# Fitting an antibody to a Flavobacterium DUF4296 protein

How does an antibody grip a surface where charged side chains lie among small nonpolar patches? Covering the patches releases water favorably, but covering a charge is costly unless it finds a new partner. That is the problem posed by the helices and loops of this site on a DUF4296 domain-containing protein from Flavobacterium.

Target sequence: MKKALFVLAALMVLVSCKEDSTVKAPKKPIDRAVMIAIYYDLALLEASKYQMLSKTEYQKTTPKAFIFKKYKIDSVQFAQNNQFYAASIEDYKAMFQEVEKRLQTRSNQMDTLIKRKQEALKKKAKHKRNDKTESKAEALAQ

Starting antibody Fv: VH: QVQLVQSGAEVKKPGASVKVSCKAFGYTFRDSYIHWVRQAPGQGLEWVGWIHPKYGATRYAQKFQGRVTMTRDTSISTAYMELSRLRSDDTAVYYCARAPPTSGWYLDSWGQGTMVTVSS VL: DIQMTQSPSSVSASVGDRVTIACQASQYIDYYLNWYQQRPGKAPQLLIYKADTLESGVPSRFSGSGSGTDFTLTINSLQPEDFATYYCQQSYSSPYTFGGGTKLEIK

Folding the sequences together gives this model.
């Protein structure tokens, strides 16, 4: 959660330099709603990257590359669209406010799910049974 | 208070072009997208495209790509839609509409519409 | 292109009735759905945006709900001025397509 907010802040800093001077229209436009989805996915993935495999694999795999493949875009297309939307500071703020709202909603949903899982494990532990945690974990991950 | 005032009705022959104007009042013209939507007689609404007046960026529905050109003149707060190689099924009321700058792509103010009739 | 299917295509109702209009997207559009009212001979007017948010000045008898692909416009306590055609529009991905419309006739 805090890491996701840091990524959002970093994105805003990168594009808040000077407004409207020579910003060109994107060659391949990305719809505003889709840009918000991309920003959300980037923020969410960055926040969870501690759980990545090895240090070497982490450095070879970036959240941007994974997300760009998902949305079938490249870095040039994303950068041009990001510059376009960031040229209007009020629009850009509104887009990231929407991203923040989605992140908060997901955090609340995950907290609820974690509480339900912990309650289920307490009921299972009261049954005095060891083991059998793997199959339930796999079902929940789906 | 926001108002979009469109140019008057047009009668055209097949193969001609038409250019509809949309003059904006009551807000900062350059900050809000202008969408164009048409409605054939007795039919529903059909999205044509949008222009961002500040940048001149446009997006057109594929159906109109190659025949529609959207432009603007920010000095007089006016957007334009030009449709070329007209056919009888282009007969419709053409609306301009504003999408506000701080929100998504909903159309909160509409022009009165411009009837374009294409007949032999 | 995302197709928007409205139902019913027309409905007759009496003043005071509750009317529900459905709109279905051919693919996921999150909450990027808008509702417009068009009175005969007039330009459309925005009623609801982002699925459930009333535009300023719209009477509270109008409400919207839904997300994903299935959306609903509800008019509680129908009034004579609500005689109009209603359109949904998705604003998730261009072209920003409209539904076919629902004509509401007052008995």
């Amino acid at each position: 959660m805090k890491k996701a907010l840091f990524v959002l802040a970093a994105l805003m800093v990168l594009v808040s330099c000077k407004e409207d001077s020579t910003v060109k229209a994107p060659k391949k436009p990305i719809d505003r709603a889709v840009m918000i989805a991309i920003y959300y996915d980037l923020a969410l993935l960055e926040a969870s990257k501690y759980q990545m495999l090895s240090k070497t694999e982490y450095q070879k795999t970036t959240p941007k590359a994974f997300i760009f493949k998902k949305y079938k875009i490249d870095s040039v297309q994303f950068a041009q669209n990001n510059q376009f939307y960031a040229a209007s500071i009020e629009d850009y703020k509104a887009m990231f406010q929407e991203v923040e709202k989605r992140l908060q909603t997901r955090s609340n949903q995950m907290d609820t799910l974690i509480k339900r899982k912990q309650e289920a494990l307490k009921k299972k532990a009261k049954h005095k049974r060891n083991d059998k945690t793997e199959s339930k974990a796999e079902a929940l991950a789906q | 208070q926001v108002q979009l005032v469109q140019s008057g009705a047009e009668v055209k022959k097949p193969g001609a072009s038409v250019k509809v104007s949309c003059k904006a009042f009551g807000y900062t013209f350059r900050d809000s997208y202008i969408h164009w939507v048409r409605q054939a007689p007795g039919q529903g609404l059909e999205w044509v495209g949008w222009i961002h007046p500040k940048y001149g960026a446009t997006r057109y529905a594929q159906k109109f790509q190659g025949r529609v050109t959207m432009t603007r003149d920010t000095s007089i707060s006016t957007a334009y839609m030009e449709l070329s190689r007209l056919r009888s099924d282009d007969t419709a009321v053409y609306y301009c509409a504003r999408a506000p700058p701080t929100s998504g792509w909903y159309l909160d103010s509409w022009g009165q519409g411009t009837m374009v009739t294409v007949s032999s | 292109d995302i197709q928007m299917t409205q139902s019913p295509s027309s409905v007759s109702a009496s003043v005071g009735d509750r009317v529900t209009i459905a709109c279905q997207a051919s693919q996921y559009i999150d909450y990027y759905l808008n509702w417009y009212q068009q009175r005969p001979g007039k330009a459309p007017q925005l009623l609801i945006y982002k699925a459930d948010t009333l535009e300023s000045g719209v009477p509270s008898r109008f409400s919207g709900s839904g997300s994903g692909t299935d959306f609903t416009l509800t008019i509680n306590s129908l009034q004579p001025e609500d005689f109009a055609t209603y359109y949904c529009q998705q604003s998730y991905s261009s072209p920003y397509t409209f539904g076919g419309g629902t004509k509401l006739e007052i008995k």

Every structure and binding verdict here comes from computation, and none from measurement. Numbering runs sequentially along each chain. Antibody residues are marked VH or VL, and all others belong to the target.

## VH serine 103 to glutamate

What would you expect from mutating VH serine 103 to glutamate?

Prediction: Roughly unchanged binding.

In CDR-H3, the serine's backbone hydrogen-bonds to Arg32. Glutamate instead forms a salt bridge with Lys101 while pressing against the negatively charged Glu98, so attraction and repulsion may cancel. The starting design stays.

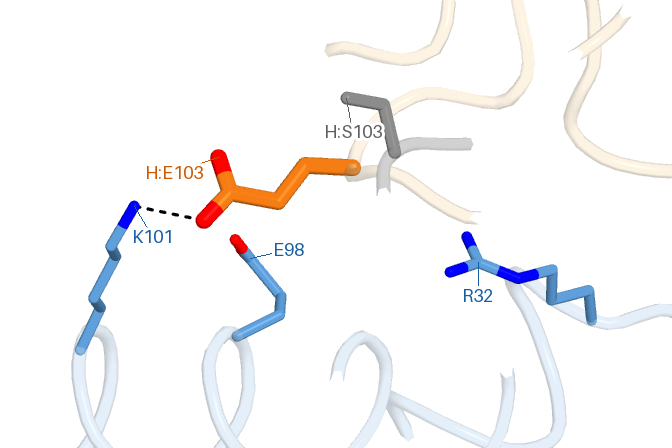
VH serine 103 to glutamate near Arg32, Glu98 and Lys101, with the old side chain overlaid in gray, the new one orange and target residues blue. In every panel, a dashed line is a polar contact in that particular model; the text follows the consensus of the predictions, so the two can differ.

## VH tyrosine 55 to asparagine

Does a candidate with asparagine at VH 55 make the better binder?

Prediction: No, a worse one.

This CDR-H2 tyrosine lies against Val23, Phe84 and Ala87. A small polar amide probably covers that nonpolar patch poorly, though the candidate yields no reliable structure to check. Tyrosine stays.

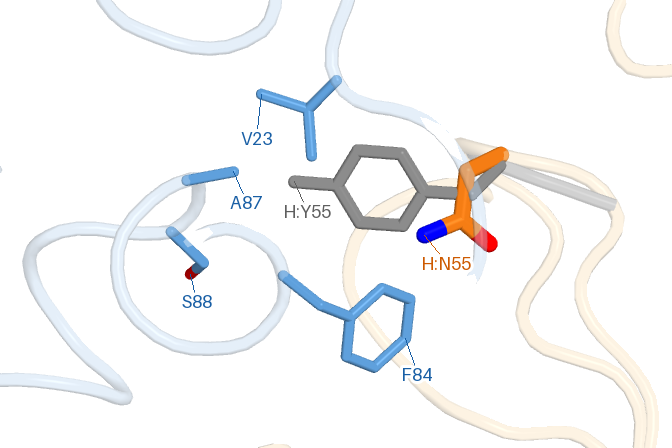
VH tyrosine 55 to asparagine, overlaid on the earlier pose beside Val23, Phe84, Ala87 and Ser88.

## VH tryptophan 105 to tyrosine, VL serine 94 to threonine

Where does this pair land relative to the best design so far?

Prediction: Below it.

VH Trp105 rests on Arg32, and the backbone of VL Ser94, in CDR-L3, hydrogen-bonds to Asp31. The candidate cannot be placed confidently, so contacts cannot tell us which mutation is responsible. Neither is kept.

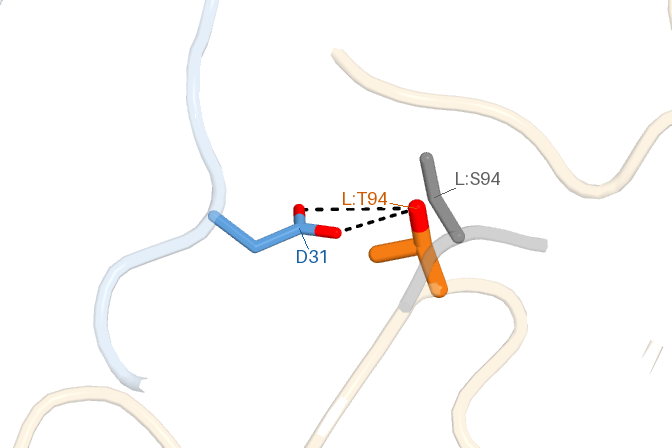
VL serine 94 to threonine beside Asp31.

## VH tyrosine 55 to tryptophan, VL tyrosine 92 to glycine

True or false: these mutations would cost some binding?

Prediction: True, binding is lost.

Glycine removes the VL ring that covers Ala33 and may loosen CDR-L3, while tryptophan needs more room beside Val23, Phe84 and Ala87. Either could matter, but the new pose is too uncertain to say. Both tyrosines stay.

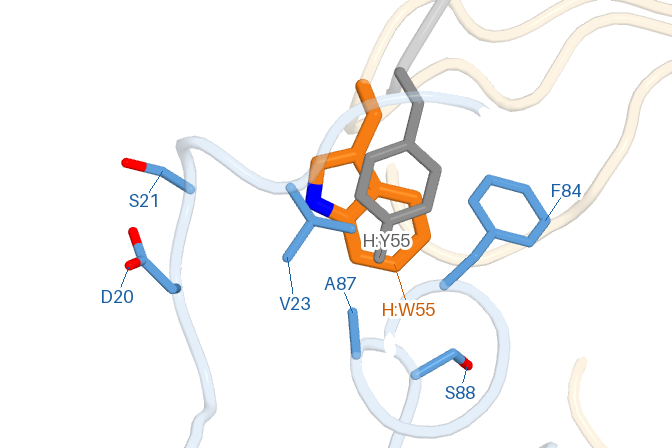
VH tyrosine 55 to tryptophan near Val23, Phe84, Ala87 and Ser88.

## VH proline 101 to phenylalanine, VL serine 94 to threonine

Is this combination harmful or helpful to the complex?

Prediction: Helpful.

VH Pro101, in CDR-H3, only grazes Asp91, whereas phenylalanine lies against both Glu90 and Asp91. VH Tyr33 also gains a hydrogen bond to Asp91, and VH His52 one to Ser88. VL Thr94 keeps the backbone bond to Asp31 and adds one from its side chain, although VL Tyr96 loses its hold there.

Fuller coverage around Asp91 plausibly helps, but the two mutations cannot be separated here. Both carry forward.

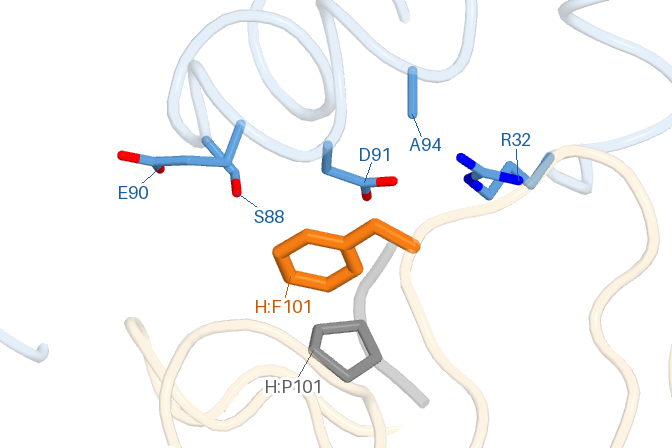
VH proline 101 to phenylalanine among Arg32, Glu90 and Asp91.

## VL tyrosine 92 to tryptophan

How would you rate tryptophan at VL 92 for binding?

Prediction: Beneficial, most likely.

The tyrosine now contacts Ala33 and Val34. Tryptophan keeps both and reaches Ala37, a helical turn beyond Ala33. These short nonpolar side chains probably leave room for the broad indole to settle against the helix. The mutation is kept.

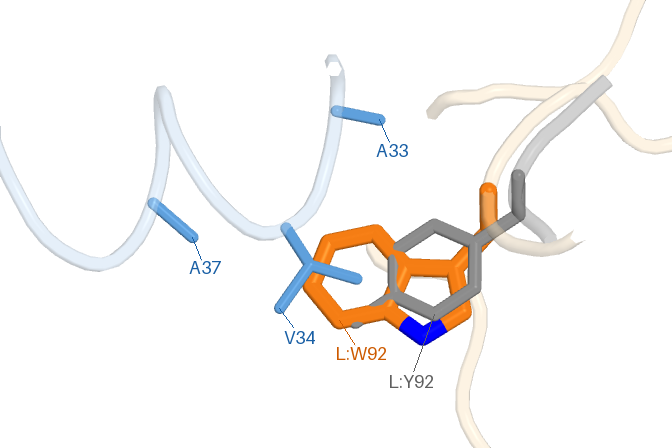
VL tyrosine 92 to tryptophan beside Ala33, Val34 and Ala37.

## VH alanine 57 to valine, VL threonine 94 to serine

What would you expect from valine at VH 57 with serine restored at VL 94?

Prediction: Stronger binding, probably.

VH Ala57, in CDR-H2, touches Phe84, and the branched valine spans both Phe84 and Ala25. VL Ser94 retains only its backbone bond to Asp31. VL Ser93 loses a hydrogen bond to that aspartate, but VL Tyr96 regains one, and VL Tyr32 bonds to Glu98 again.

Added nonpolar contact, rearranged hydrogen bonds or both may account for the gain. This becomes the best design so far.

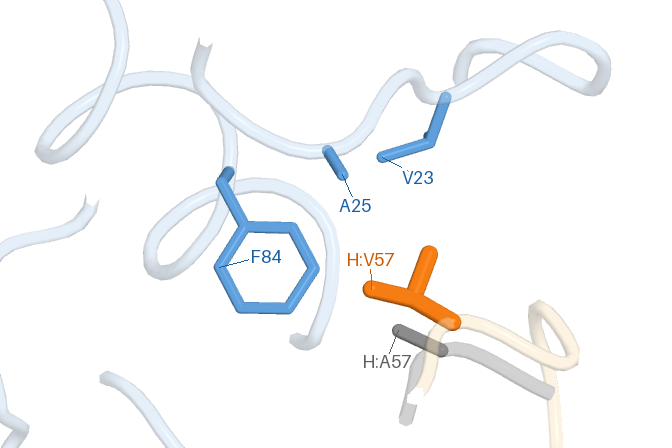
VH alanine 57 to valine near Val23, Ala25 and Phe84.

## VL tyrosine 32 to leucine, VL tryptophan 92 to valine

Is the candidate with these two aliphatic side chains the better binder?

Prediction: No, it is far worse.

VL Tyr32, in CDR-L1, covers Ala33 and bonds to Glu98, while leucine merely brushes Ala33. Valine loses the tryptophan's reach to Ala37 and only skims Asp31, Ala33 and Val34. The antibody shifts, and the salt bridge from VL Asp30 to Arg102 disappears. One or both rings seem to seat VL on the target, and both stay.

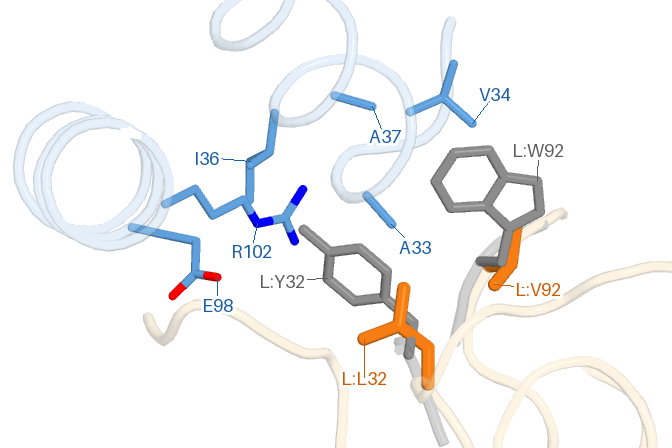
VL tyrosine 32 to leucine and VL tryptophan 92 to valine near Ala33, Val34, Ala37 and Glu98.

## VH phenylalanine 101 to arginine, VH glycine 104 to isoleucine

Where do these CDR-H3 mutations land against the best design so far?

Prediction: Far below it.

Arginine makes salt bridges with Glu90 and Asp91, but lacks the phenylalanine's packing against Glu90 and its backbone bond to Arg32. Isoleucine finds no lasting contact where glycine grazes Arg32. The bridges may not repay the cost of shedding water, or replacing glycine may strain the loop. Both mutations are dropped.

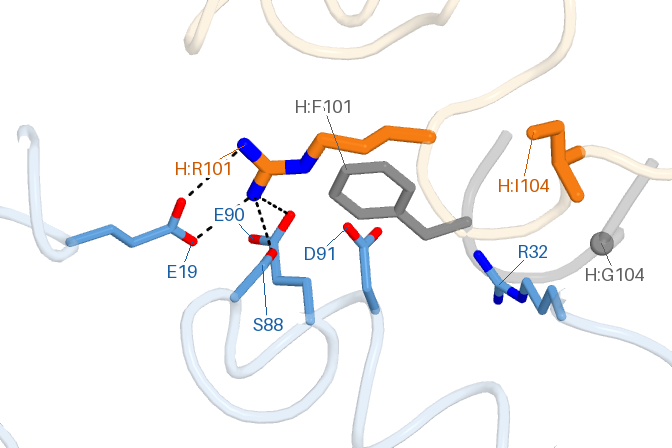
VH phenylalanine 101 to arginine and VH glycine 104 to isoleucine near Arg32, Ser88, Glu90 and Asp91.

## VL tyrosine 32 to phenylalanine, VL serine 93 to isoleucine

True or false: this pair would cost some binding?

Prediction: False, it gains binding.

Phenylalanine keeps a ring on Ala33 while giving up the contacts with Glu98, so that hydrogen bond appears dispensable. VL Ser93 lightly touches Asp31, and isoleucine adds only a glancing contact with Val34. These contacts do not readily explain the gain. Both mutations carry forward.

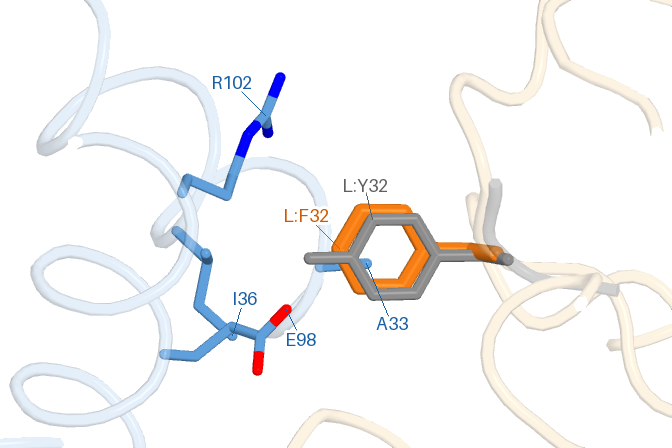
VL tyrosine 32 to phenylalanine near Ala33, Ile36, Glu98 and Arg102.

## VH phenylalanine 101 to arginine, VH tryptophan 105 to tyrosine

Are these mutations harmful or helpful to the complex?

Prediction: Harmful.

Tyrosine preserves the tryptophan's contact with Arg32 and adds Ile36. Arginine again pairs with Glu90 and Asp91 and loses the backbone bond to Arg32, while VH Tyr33 lets go of Asp91. A second setback with arginine suggests that charge pairing substitutes poorly for the ring, though neither candidate isolates it. The pair is dropped.

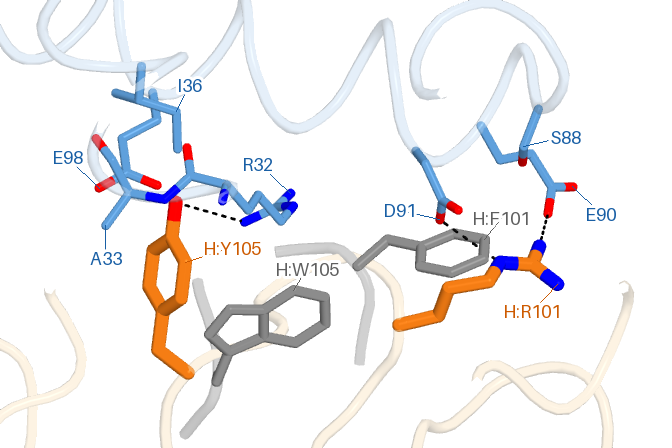
VH phenylalanine 101 to arginine and VH tryptophan 105 to tyrosine near Arg32, Ile36, Glu90 and Asp91.

## VH threonine 28 to isoleucine, VH alanine 99 to tyrosine

How would you rate these two larger side chains for binding?

Prediction: Neutral, most likely.

VH 28, in CDR-H1, makes no consistent target contact with either side chain. At VH 99, alanine makes none and tyrosine only just reaches Arg32. Both seem peripheral to the interface, and neither mutation is kept.

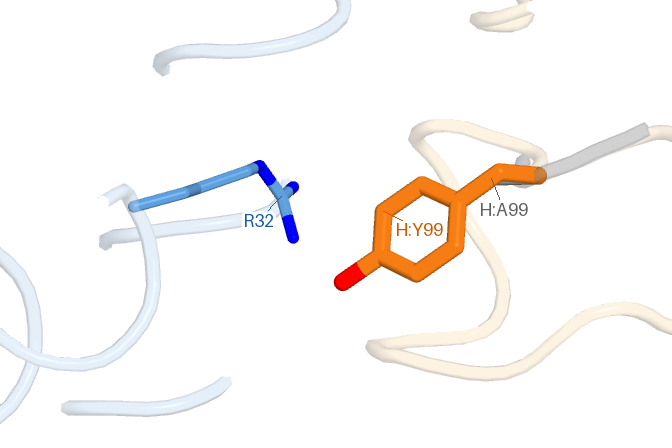
VH alanine 99 to tyrosine near Arg32.

## VH serine 32 to alanine, VH phenylalanine 101 to proline

What would you expect from alanine at VH 32 with proline restored at VH 101?

Prediction: Weaker binding, likely.

Neither serine nor alanine at VH 32 engages the target steadily. Proline exchanges the phenylalanine's packing and backbone bond for faint contacts with Arg32, Asp91 and Ala94, and VH Tyr33 loses Asp91. That makes proline the likelier cause. The candidate is set aside.

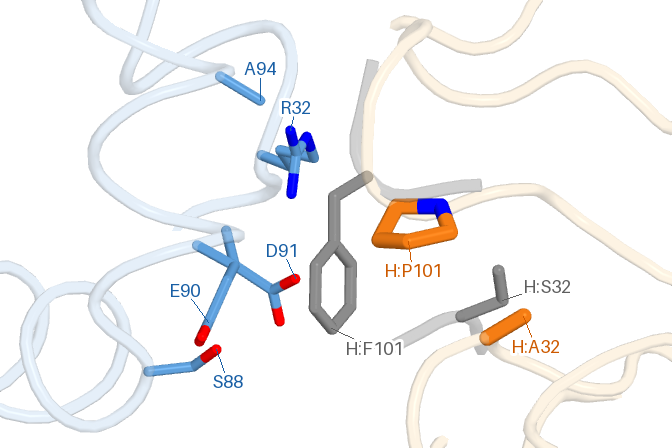
VH serine 32 to alanine and VH phenylalanine 101 to proline, shown with target Arg32, Glu90, Asp91 and Ala94.

## VH threonine 28 to isoleucine, VH phenylalanine 101 to proline

Does pairing that proline with isoleucine at VH 28 give the better binder?

Prediction: No, a worse one.

Isoleucine, like threonine, finds no stable partner. Proline holds none of the phenylalanine's contacts, and VH Tyr33 again loses Asp91. The same loss with a different companion mutation strengthens the inference that VH Phe101 matters. Neither mutation is kept.

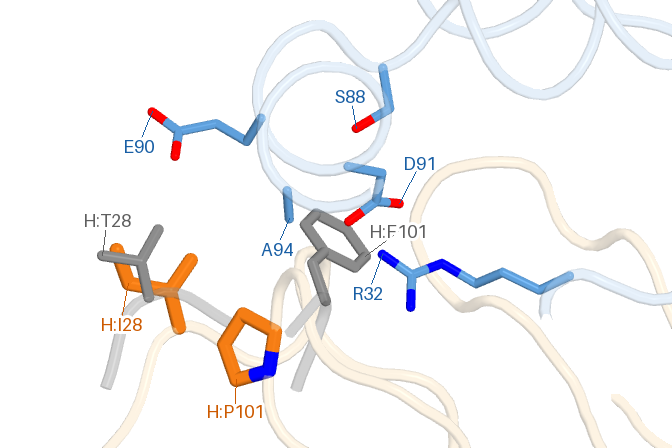
VH threonine 28 to isoleucine and VH phenylalanine 101 to proline, shown with Arg32, Glu90 and Asp91.

## What this target wants

The best design overall: VH: QVQLVQSGAEVKKPGASVKVSCKAFGYTFRDSYIHWVRQAPGQGLEWVGWIHPKYGVTRYAQKFQGRVTMTRDTSISTAYMELSRLRSDDTAVYYCARAPFTSGWYLDSWGQGTMVTVSS VL: DIQMTQSPSSVSASVGDRVTIACQASQYIDYFLNWYQQRPGKAPQLLIYKADTLESGVPSRFSGSGSGTDFTLTINSLQPEDFATYYCQQSWISPYTFGGGTKLEIK

It carries VH alanine 57 to valine and proline 101 to phenylalanine, plus VL tyrosine 32 to phenylalanine, tyrosine 92 to tryptophan and serine 93 to isoleucine. It is predicted to bind far better than the start, with moderate confidence in the modelled interface.

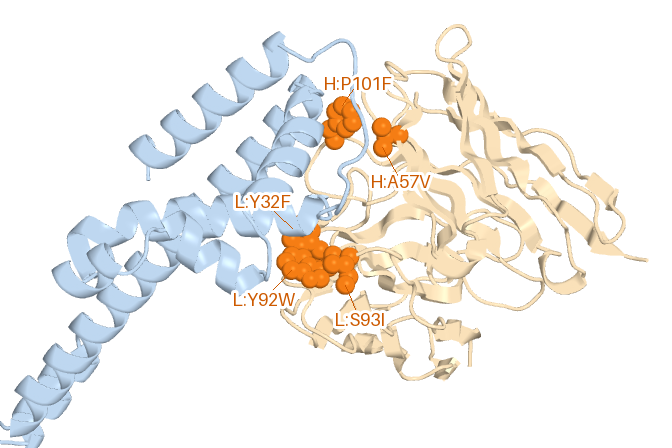
The final complex, with the target pale blue, the antibody pale orange and the mutated side chains as orange spheres.

The predictions favor broad rings against this target's helices. The clearest case is VL Trp92 over Ala33, Val34 and Ala37. Paired mutations also support phenylalanine at VH 101 against Glu90 and Asp91, a ring at VL 32 over Ala33, and valine at VH 57 between Ala25 and Phe84. VH Tyr55 is worth keeping beside Val23 and Ala87.

Around these, the favored design retains VH Trp105 on Arg32 and offers polar partners to target charges: VH Tyr33 for Asp91, VH Arg59 and VL Tyr96 for Asp31, VL Tyr31 and VL Lys50 for Glu98, and VL Asp30 for Arg102.

The predictions discourage trading interface rings for small or aliphatic side chains, and they show no gain from candidates that add a charge, even when it forms a salt bridge.